# A nanobody against a PPC domain, one replacement at a time

Let us begin with the surface our nanobody covers: several strands, a neighboring helix and a short, glycine-rich loop, where acidic side chains and histidines mix with small hydrophobic patches. It belongs to a PPC domain-containing protein from Desulfurococcaceae.

Here is the target: MKAVPLRIGEGGVVHAEIERAVASNGLKGGFITGIGGLSEADIGFYNPATREYAREHLEAGGEVIEVASLQGNYLITADGSVSVHLHIVAGLKGRVVAGHLLHGVVKPFLEVFLVETGGEVSEVFTHRAGRIR

And here is our starting nanobody: QVQLVESGGGLVQAGGSLRLSCAASESISSMLAVGWFRQAPGPEREFVATIVMVKGRTYYRNSVKGRFTISRDNAKNTVYLQMNNMKPEDTAVYYCAALALVPGSTTEVRPYWGQGTQVTVSS

Predicted structure:
């Protein structure tokens, strides 16, 4: 089991920076954990009554969205691309929001570990592995 | 699939300017964010600039703030990087990246990358 530390600097786009690090380190699948700050984020919420996803956009203003927990996984799809799936728990001015992270911009930094468990992730999470030819 | 094509790279003398273009095969107004990254020999691909589509907010690596400007033209499905007062340290292959939903998904987000354009700044 291999763990790769990743520090994403201010202005970084979370999904793009994680995908880059997975690719550049030759990682084949595993999980993601991290803490840090964001200046803005879009968070998705599944509504079972409507069977649709709603989005909430968070902006820090002059402050920081405090990421208490960034959790997720990554795998390599059939076409060789990196698929990254992230959820967060984050605070801003005493309010807590948790959900599916669609995107986020880092401020001042985000500290992440990419943990490799191996290519078997694609064999278990088949709905994502087969969605990209 | 989202396809991105960079153009506008080339050779420029220190202090000069270039404008890079990133043309997208699909509407950029439906993307979450578009950005520029660069890769010089040795170092990893590094963040340069990003525009977040919902409100058009822009973000820059500190070393390019005040010299580079990212902008968009939704009608042309194109994002630009205006690079002024260029320095030899800006020499790199520049990549455009777009963060977008995977077709047919409401939740799966993926970065899509262009193939890069070479920028060389001579002293």
């Amino acid at each position: 089991m291999k763990a790769v530390p990743l520090r994403i600097g201010e202005g970084g786009v979370v999904h793009a920076e994680i995908e880059r690090a997975v690719a550049s380190n030759g990682l084949k699948g595993g999980f993601i954990t991290g803490i840090g700050g964001l200046s803005e984020a879009d968070i998705g919420f599944y509504n079972p009554a409507t069977r649709e996803y709603a989005r909430e956009h968070l902006e820090a203003g002059g402050e920081v969205i405090e990421v208490a927990s960034l959790q997720g996984n990554y795998l390599i799809t059939a076409d060789g691309s990196v698929s990254v799936h992230l959820h967060i728990v984050a605070g801003l001015k005493g309010r807590v929001v948790a959900g599916h992270l669609l995107h986020g911009v880092v401020k001042p930094f985000l500290e992440v570990f990419l943990v490799e468990t191996g290519g078997e992730v694609s064999e278990v999470f088949t709905h994502r592995a087969g969605r990209i030819r | 699939q989202v396809q991105l094509v960079e153009s506008g790279g080339g050779l420029v003398q220190a202090g000069g300017s270039l404008r890079l273009s990133c043309a997208a095969s699909e509407s950029i107004s439906s993307m979450l964010a578009v950005g520029w990254f660069r890769q010089a020999p040795g170092p990893e691909r590094e963040f340069v600039a990003t525009i977040v589509m919902v409100k058009g907010r822009t973000y820059y690596r500190n070393s390019v703030k005040g010299r580079f400007t990212i902008s968009r033209d939704n009608a042309k499905n194109t994002v630009y990087l205006q690079m002024n007062n260029m320095k030899p340290e800006d020499t790199a292959v520049y990549y455009c990246a777009a963060l977008a939903l995977v077709p047919g998904s409401t939740t799966e987000v993926r970065p899509y990358w262009g193939q890069g354009t070479q920028v060389t700044v001579s002293s």

Structures and outcomes alike are predictions from modeled interfaces, never measurements. Numbering runs sequentially along each chain, without an antibody scheme.

At the outset, the binder's CDR1 rests against target L102 and H103, CDR2 meets target E40 and E59, and CDR3 spans the helix and nearby strands. Each step makes one replacement in the baseline, our best design so far.

## 1. E108S

We start in CDR3 with E108S, replacing a glutamate that hydrogen-bonds to target S83. The change is expected to reduce affinity, so we keep E108. The variant cannot be placed reliably on the target; serine may be too short to reach the same partner.

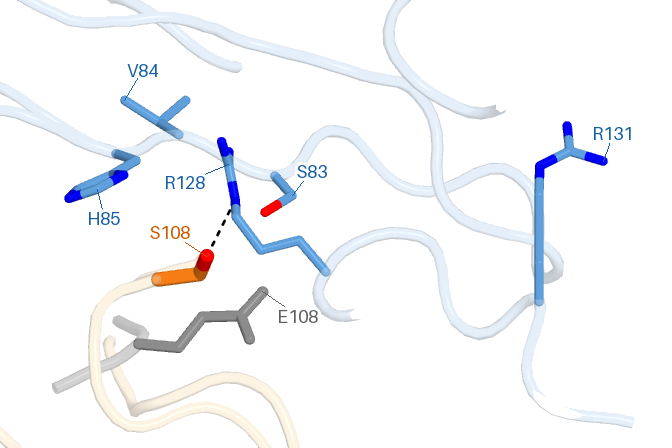
E108S near target S83, V84 and H85, with the old side chain gray, the new one orange and target residues blue. The close-ups each come from a single predicted structure, whose polar contacts are dashed; the text follows the consensus of the predictions, so the two can differ.

## 2. S105D

S105D puts a negative charge at a CDR3 position with no consistent target contact. Affinity is expected to fall, and S105 stays. The binding arrangement becomes uncertain, and the contacts do not explain the loss.

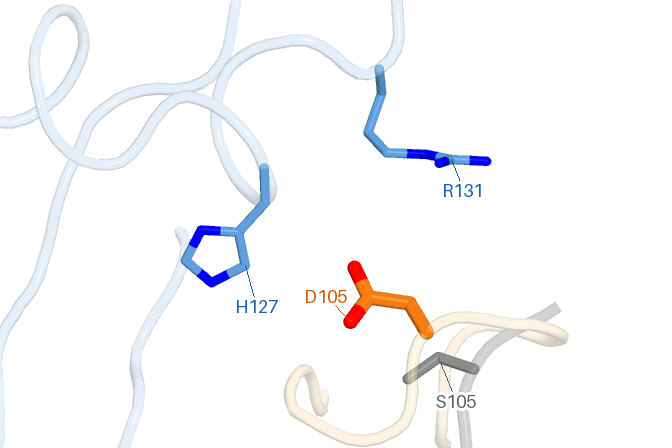
S105D, shown with target H127 and R131.

## 3. P111D

Binder P111, in CDR3, lies against A16 and E19 of the target helix. Replacing it, P111D, is expected to reduce affinity, so proline remains. No dependable complex emerges, but aspartate plausibly trades a nonpolar contact for repulsion from E19.

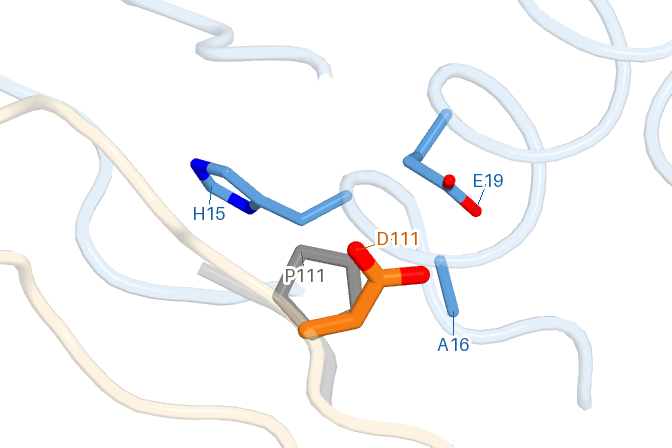
P111D laid onto the earlier design's pose, with target H15, A16 and E19.

## 4. Y59P

Now to CDR2, where Y59P replaces a tyrosine that contacts target G11, E40 and V105 and hydrogen-bonds to E40. We expect reduced affinity, and retain Y59. The variant's placement is unclear. Proline lacks both the aromatic ring and the hydroxyl, and may also distort the backbone.

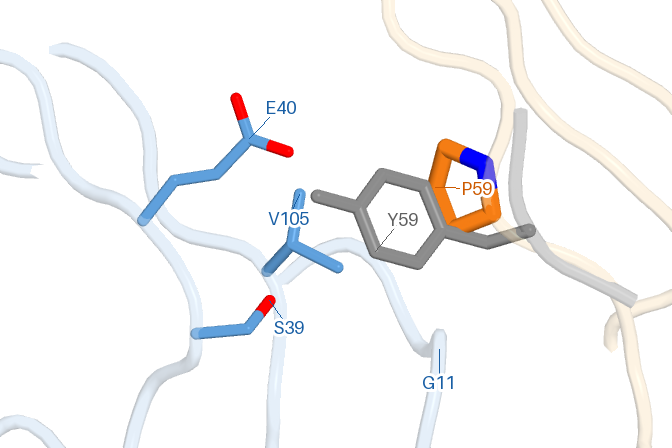
Y59P among target G11, S39, E40 and V105.

## 5. V54N

Binder V54, also in CDR2, only grazes target H57. With V54N, predicted affinity is about the same, and the baseline stands. Asparagine finds no lasting partner, which suggests that the valine's light contact contributes little.

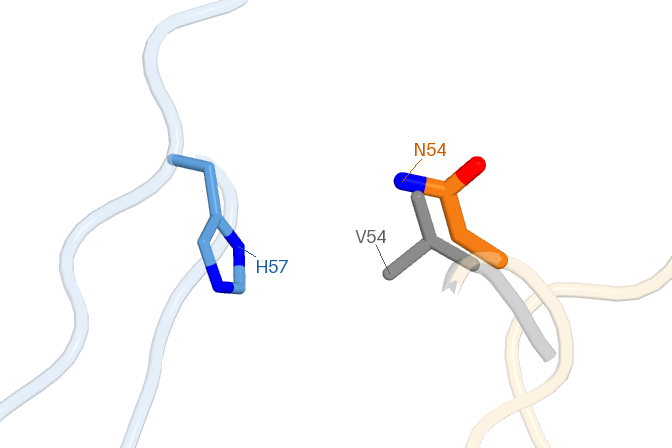
V54N, shown with target H57.

## 6. T106I

Back in CDR3, T106I replaces a threonine that brushes target Y53 and L102. This is expected to reduce affinity, so we keep threonine. The modeled complex is unreliable; extra bulk or the missing hydroxyl could matter, but the contacts cannot tell us.

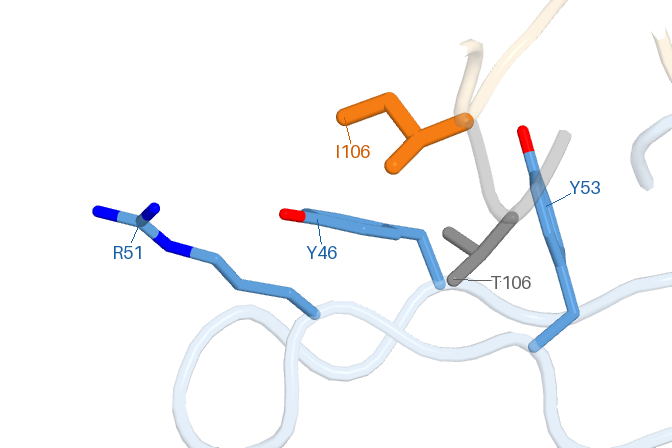
T106I with target Y46, R51 and Y53.

## 7. R110K

R110K preserves the charge of a CDR3 arginine that skims target T77, S81, V82 and S83. Lower affinity is expected, and R110 stays. The lysine variant has no well-defined binding mode, so the cause is open, though positive charge alone seems insufficient.

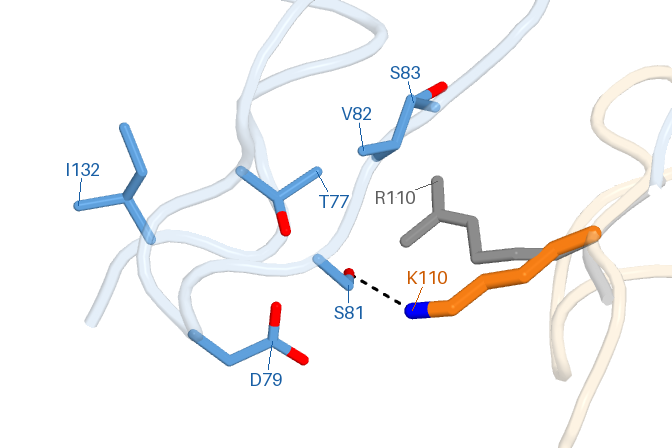
R110K with target T77, S81, V82 and S83.

## 8. V54L

We return to the CDR2 valine at the edge of target H57 and lengthen it with V54L. The replacement is expected to reduce affinity and is set aside. We have no trustworthy view of its contacts, but a larger, purely hydrophobic group may suit this polar spot poorly.

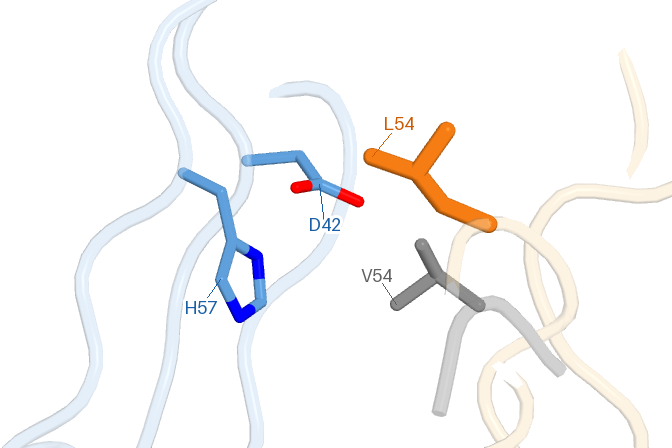
V54L with target D42 and H57.

## 9. L32F

In CDR1, binder L32 rests on target L102 and H103, and L32F makes it aromatic. This is expected to enhance affinity, and F32 enters the baseline. The ring keeps both contacts and also reaches target D42 and R55, probably because its broad face covers more of the strand surface.

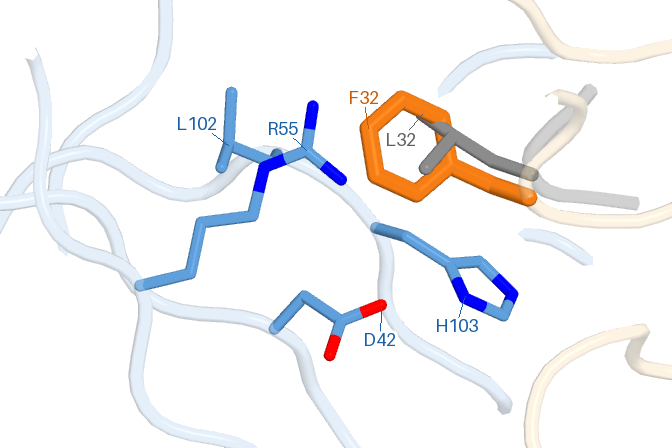
L32F with target D42, R55, L102 and H103.

## 10. F32W

F32W enlarges that ring, which now touches target D42, R55, L102 and H103. The expected result is a large reduction in affinity, so F32 stays. The model cannot settle on a placement, and tryptophan is likely too bulky for the space.

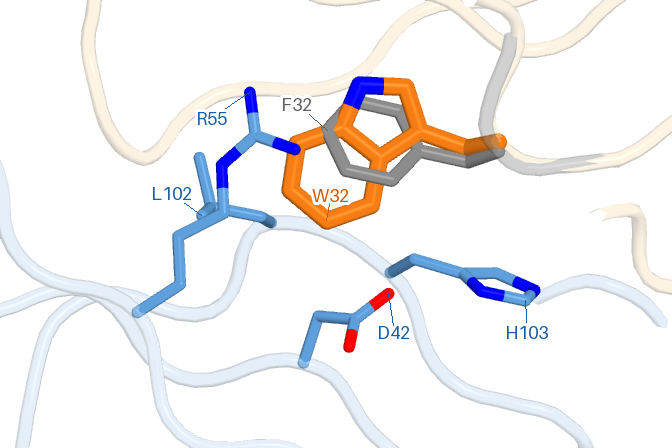
F32W laid onto the earlier design's pose, with target D42, R55, L102 and H103.

## 11. F32E

F32E puts a carboxylate in place of the same ring, against the same target residues. It is expected to reduce affinity sharply, and again we keep F32. The bound geometry is uncertain, but glutamate would give up the aromatic surface and could repel target D42.

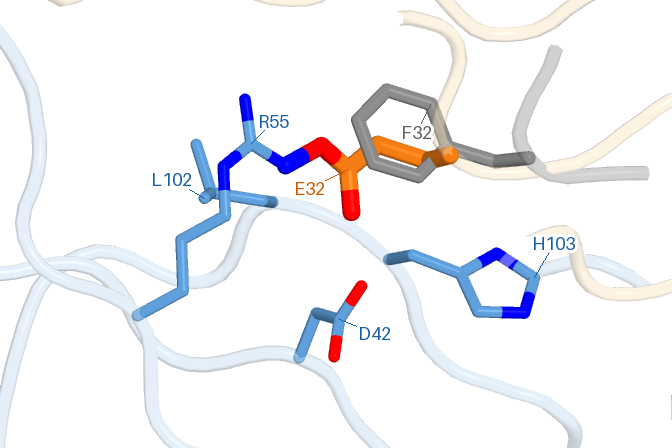
F32E with target D42, R55, L102 and H103.

## 12. V54R

In the current baseline, binder V54 sits against target H57. Here V54R is expected to enhance affinity, and we carry it forward with F32. Arginine keeps the H57 contact and forms a salt bridge with target D42, while binder Y59 loses its packing against target E40. A long, positive side chain probably offers what asparagine and leucine cannot: a partner for the nearby acid.

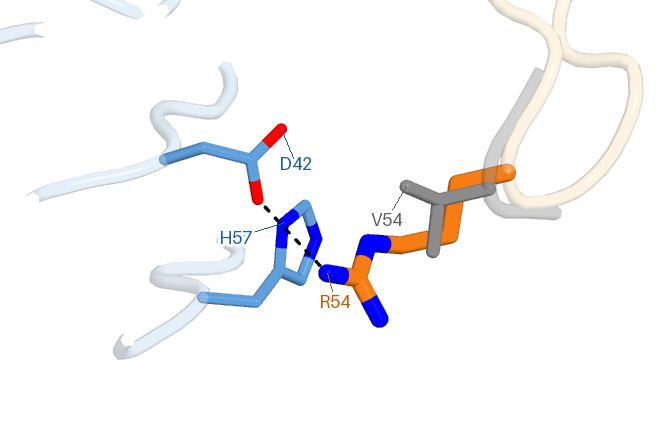
V54R with target D42 and H57.

## 13. A33S

A33S adds a hydroxyl to a CDR1 alanine in faint contact with target V13 and H103. This is expected to enhance affinity greatly, so S33 joins the baseline. Serine nestles against H103 and hydrogen-bonds to it, a likely source of the gain.

Notice that other contacts shift too. Binder T50 trades its contact with target V13 for a hydrogen bond to the backbone of target G11. Binder K55 regains the starting design's salt bridge with target E59, and binder F32 loses contact with target R55.

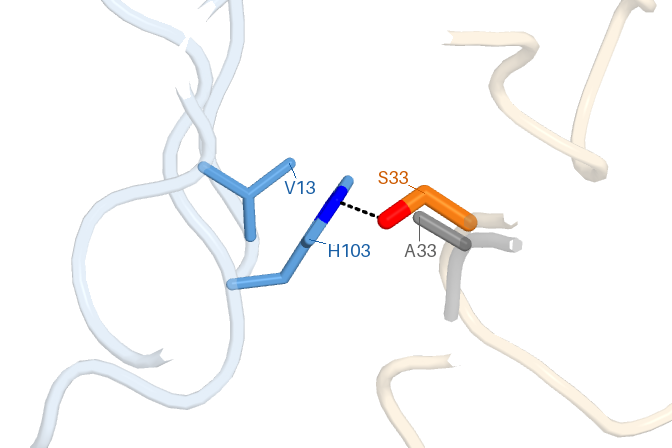
A33S with target V13 and H103.

## 14. S33L

S33L exchanges that serine, bonded to target H103, for a larger hydrophobic residue. A steep drop in affinity is expected, and serine stays. Leucine touches target V13 instead of H103. Binder F32 shifts from target D42 to R55, and binder Y59 again lies against target E40. Meanwhile, binder T50 loses its bond to target G11, and binder V52 its contact with H103. The bulk seems to unsettle the whole neighborhood.

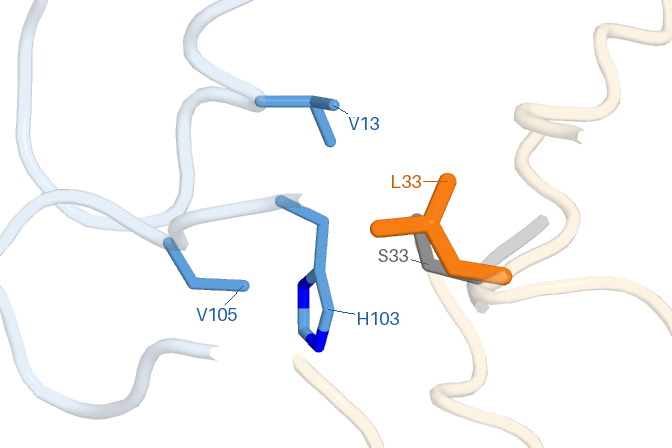
S33L with target V13, H103 and V105.

## 15. E108H

E108H revisits the CDR3 glutamate that hydrogen-bonds to target S83. Affinity is expected to be essentially unchanged, so the baseline keeps E108. Histidine also bonds to S83. Taken with the serine variant, this suggests that reach matters more here than negative charge.

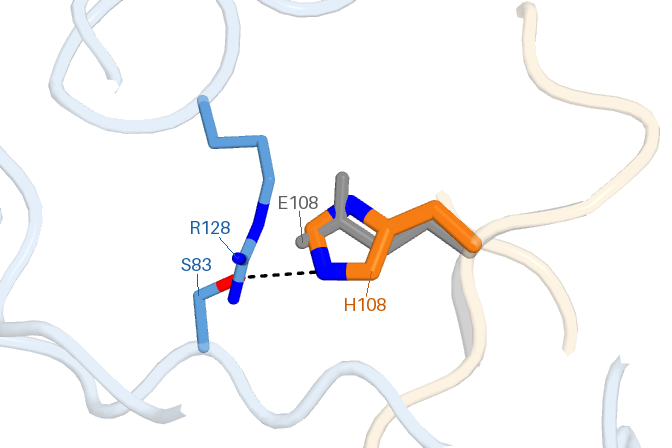
E108H with target S83 and R128.

## 16. F32L

F32L restores the original CDR1 leucine where phenylalanine contacts target D42, L102 and H103. The reversal is expected to reduce affinity, and F32 remains. Leucine holds only H103. Binder T50 swaps its bond to target G11 for contact with target V13, binder L99 loses V13, and binder Y59 recovers its packing against target E40. The ring's wider coverage apparently still matters alongside S33 and R54.

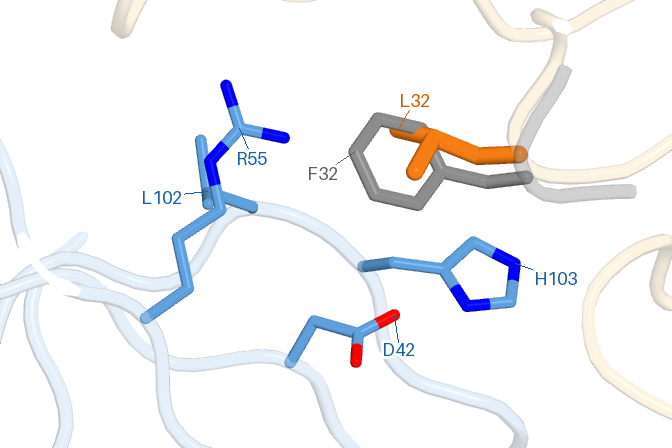
F32L with target D42, R55, L102 and H103.

## What this target wants

The best design of the series carries L32F, A33S and V54R, which together are expected to enhance affinity greatly over the start, and its interface is modeled with confidence.

Here is its sequence: QVQLVESGGGLVQAGGSLRLSCAASESISSMFSVGWFRQAPGPEREFVATIVMRKGRTYYRNSVKGRFTISRDNAKNTVYLQMNNMKPEDTAVYYCAALALVPGSTTEVRPYWGQGTQVTVSS

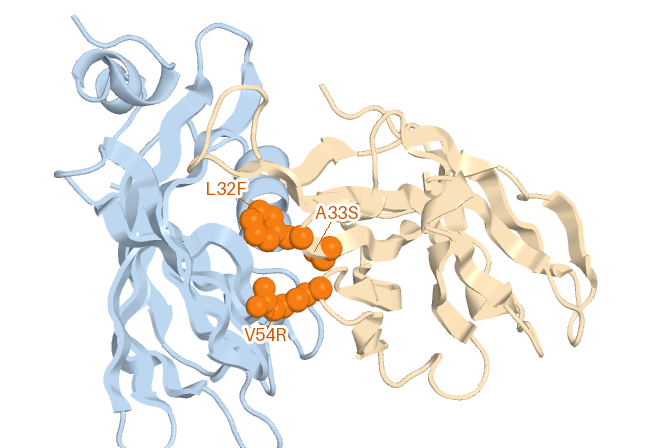
The whole final complex, with the target pale blue, the binder pale orange and the side chains changed by L32F, A33S and V54R as orange spheres.

So what do the predictions favor? In CDR1, they favor a close fit around target H103: phenylalanine at binder position 32, spreading to target D42 and L102, and a small, hydrogen-bonding serine at 33.

In CDR2, they favor positive side chains facing the target's acids. Binder K55 pairs with target E59, and binder R57 with E40 and E59. Arginine is the best residue tried at 54, although in the final model it touches target H57 without the D42 salt bridge, so that explanation remains tentative. Binder Y59 supplies an aromatic surface and hydrogen bonds to target S39 and E40.

In CDR3, they favor proline at 111 against the helix, and a polar residue at 108 long enough to reach target S83. Binder L99, T107 and V109 also carry contacts, as do framework F37, F47 and W113, though no step tests them.

The predictions argue against acids at binder positions 32, 105 and 111, tryptophan at 32, leucine at 32, 33 or 54, proline at 59 and serine at 108. They also prefer T106 to isoleucine and R110 to lysine, so a lightly engaged residue is not necessarily free to change.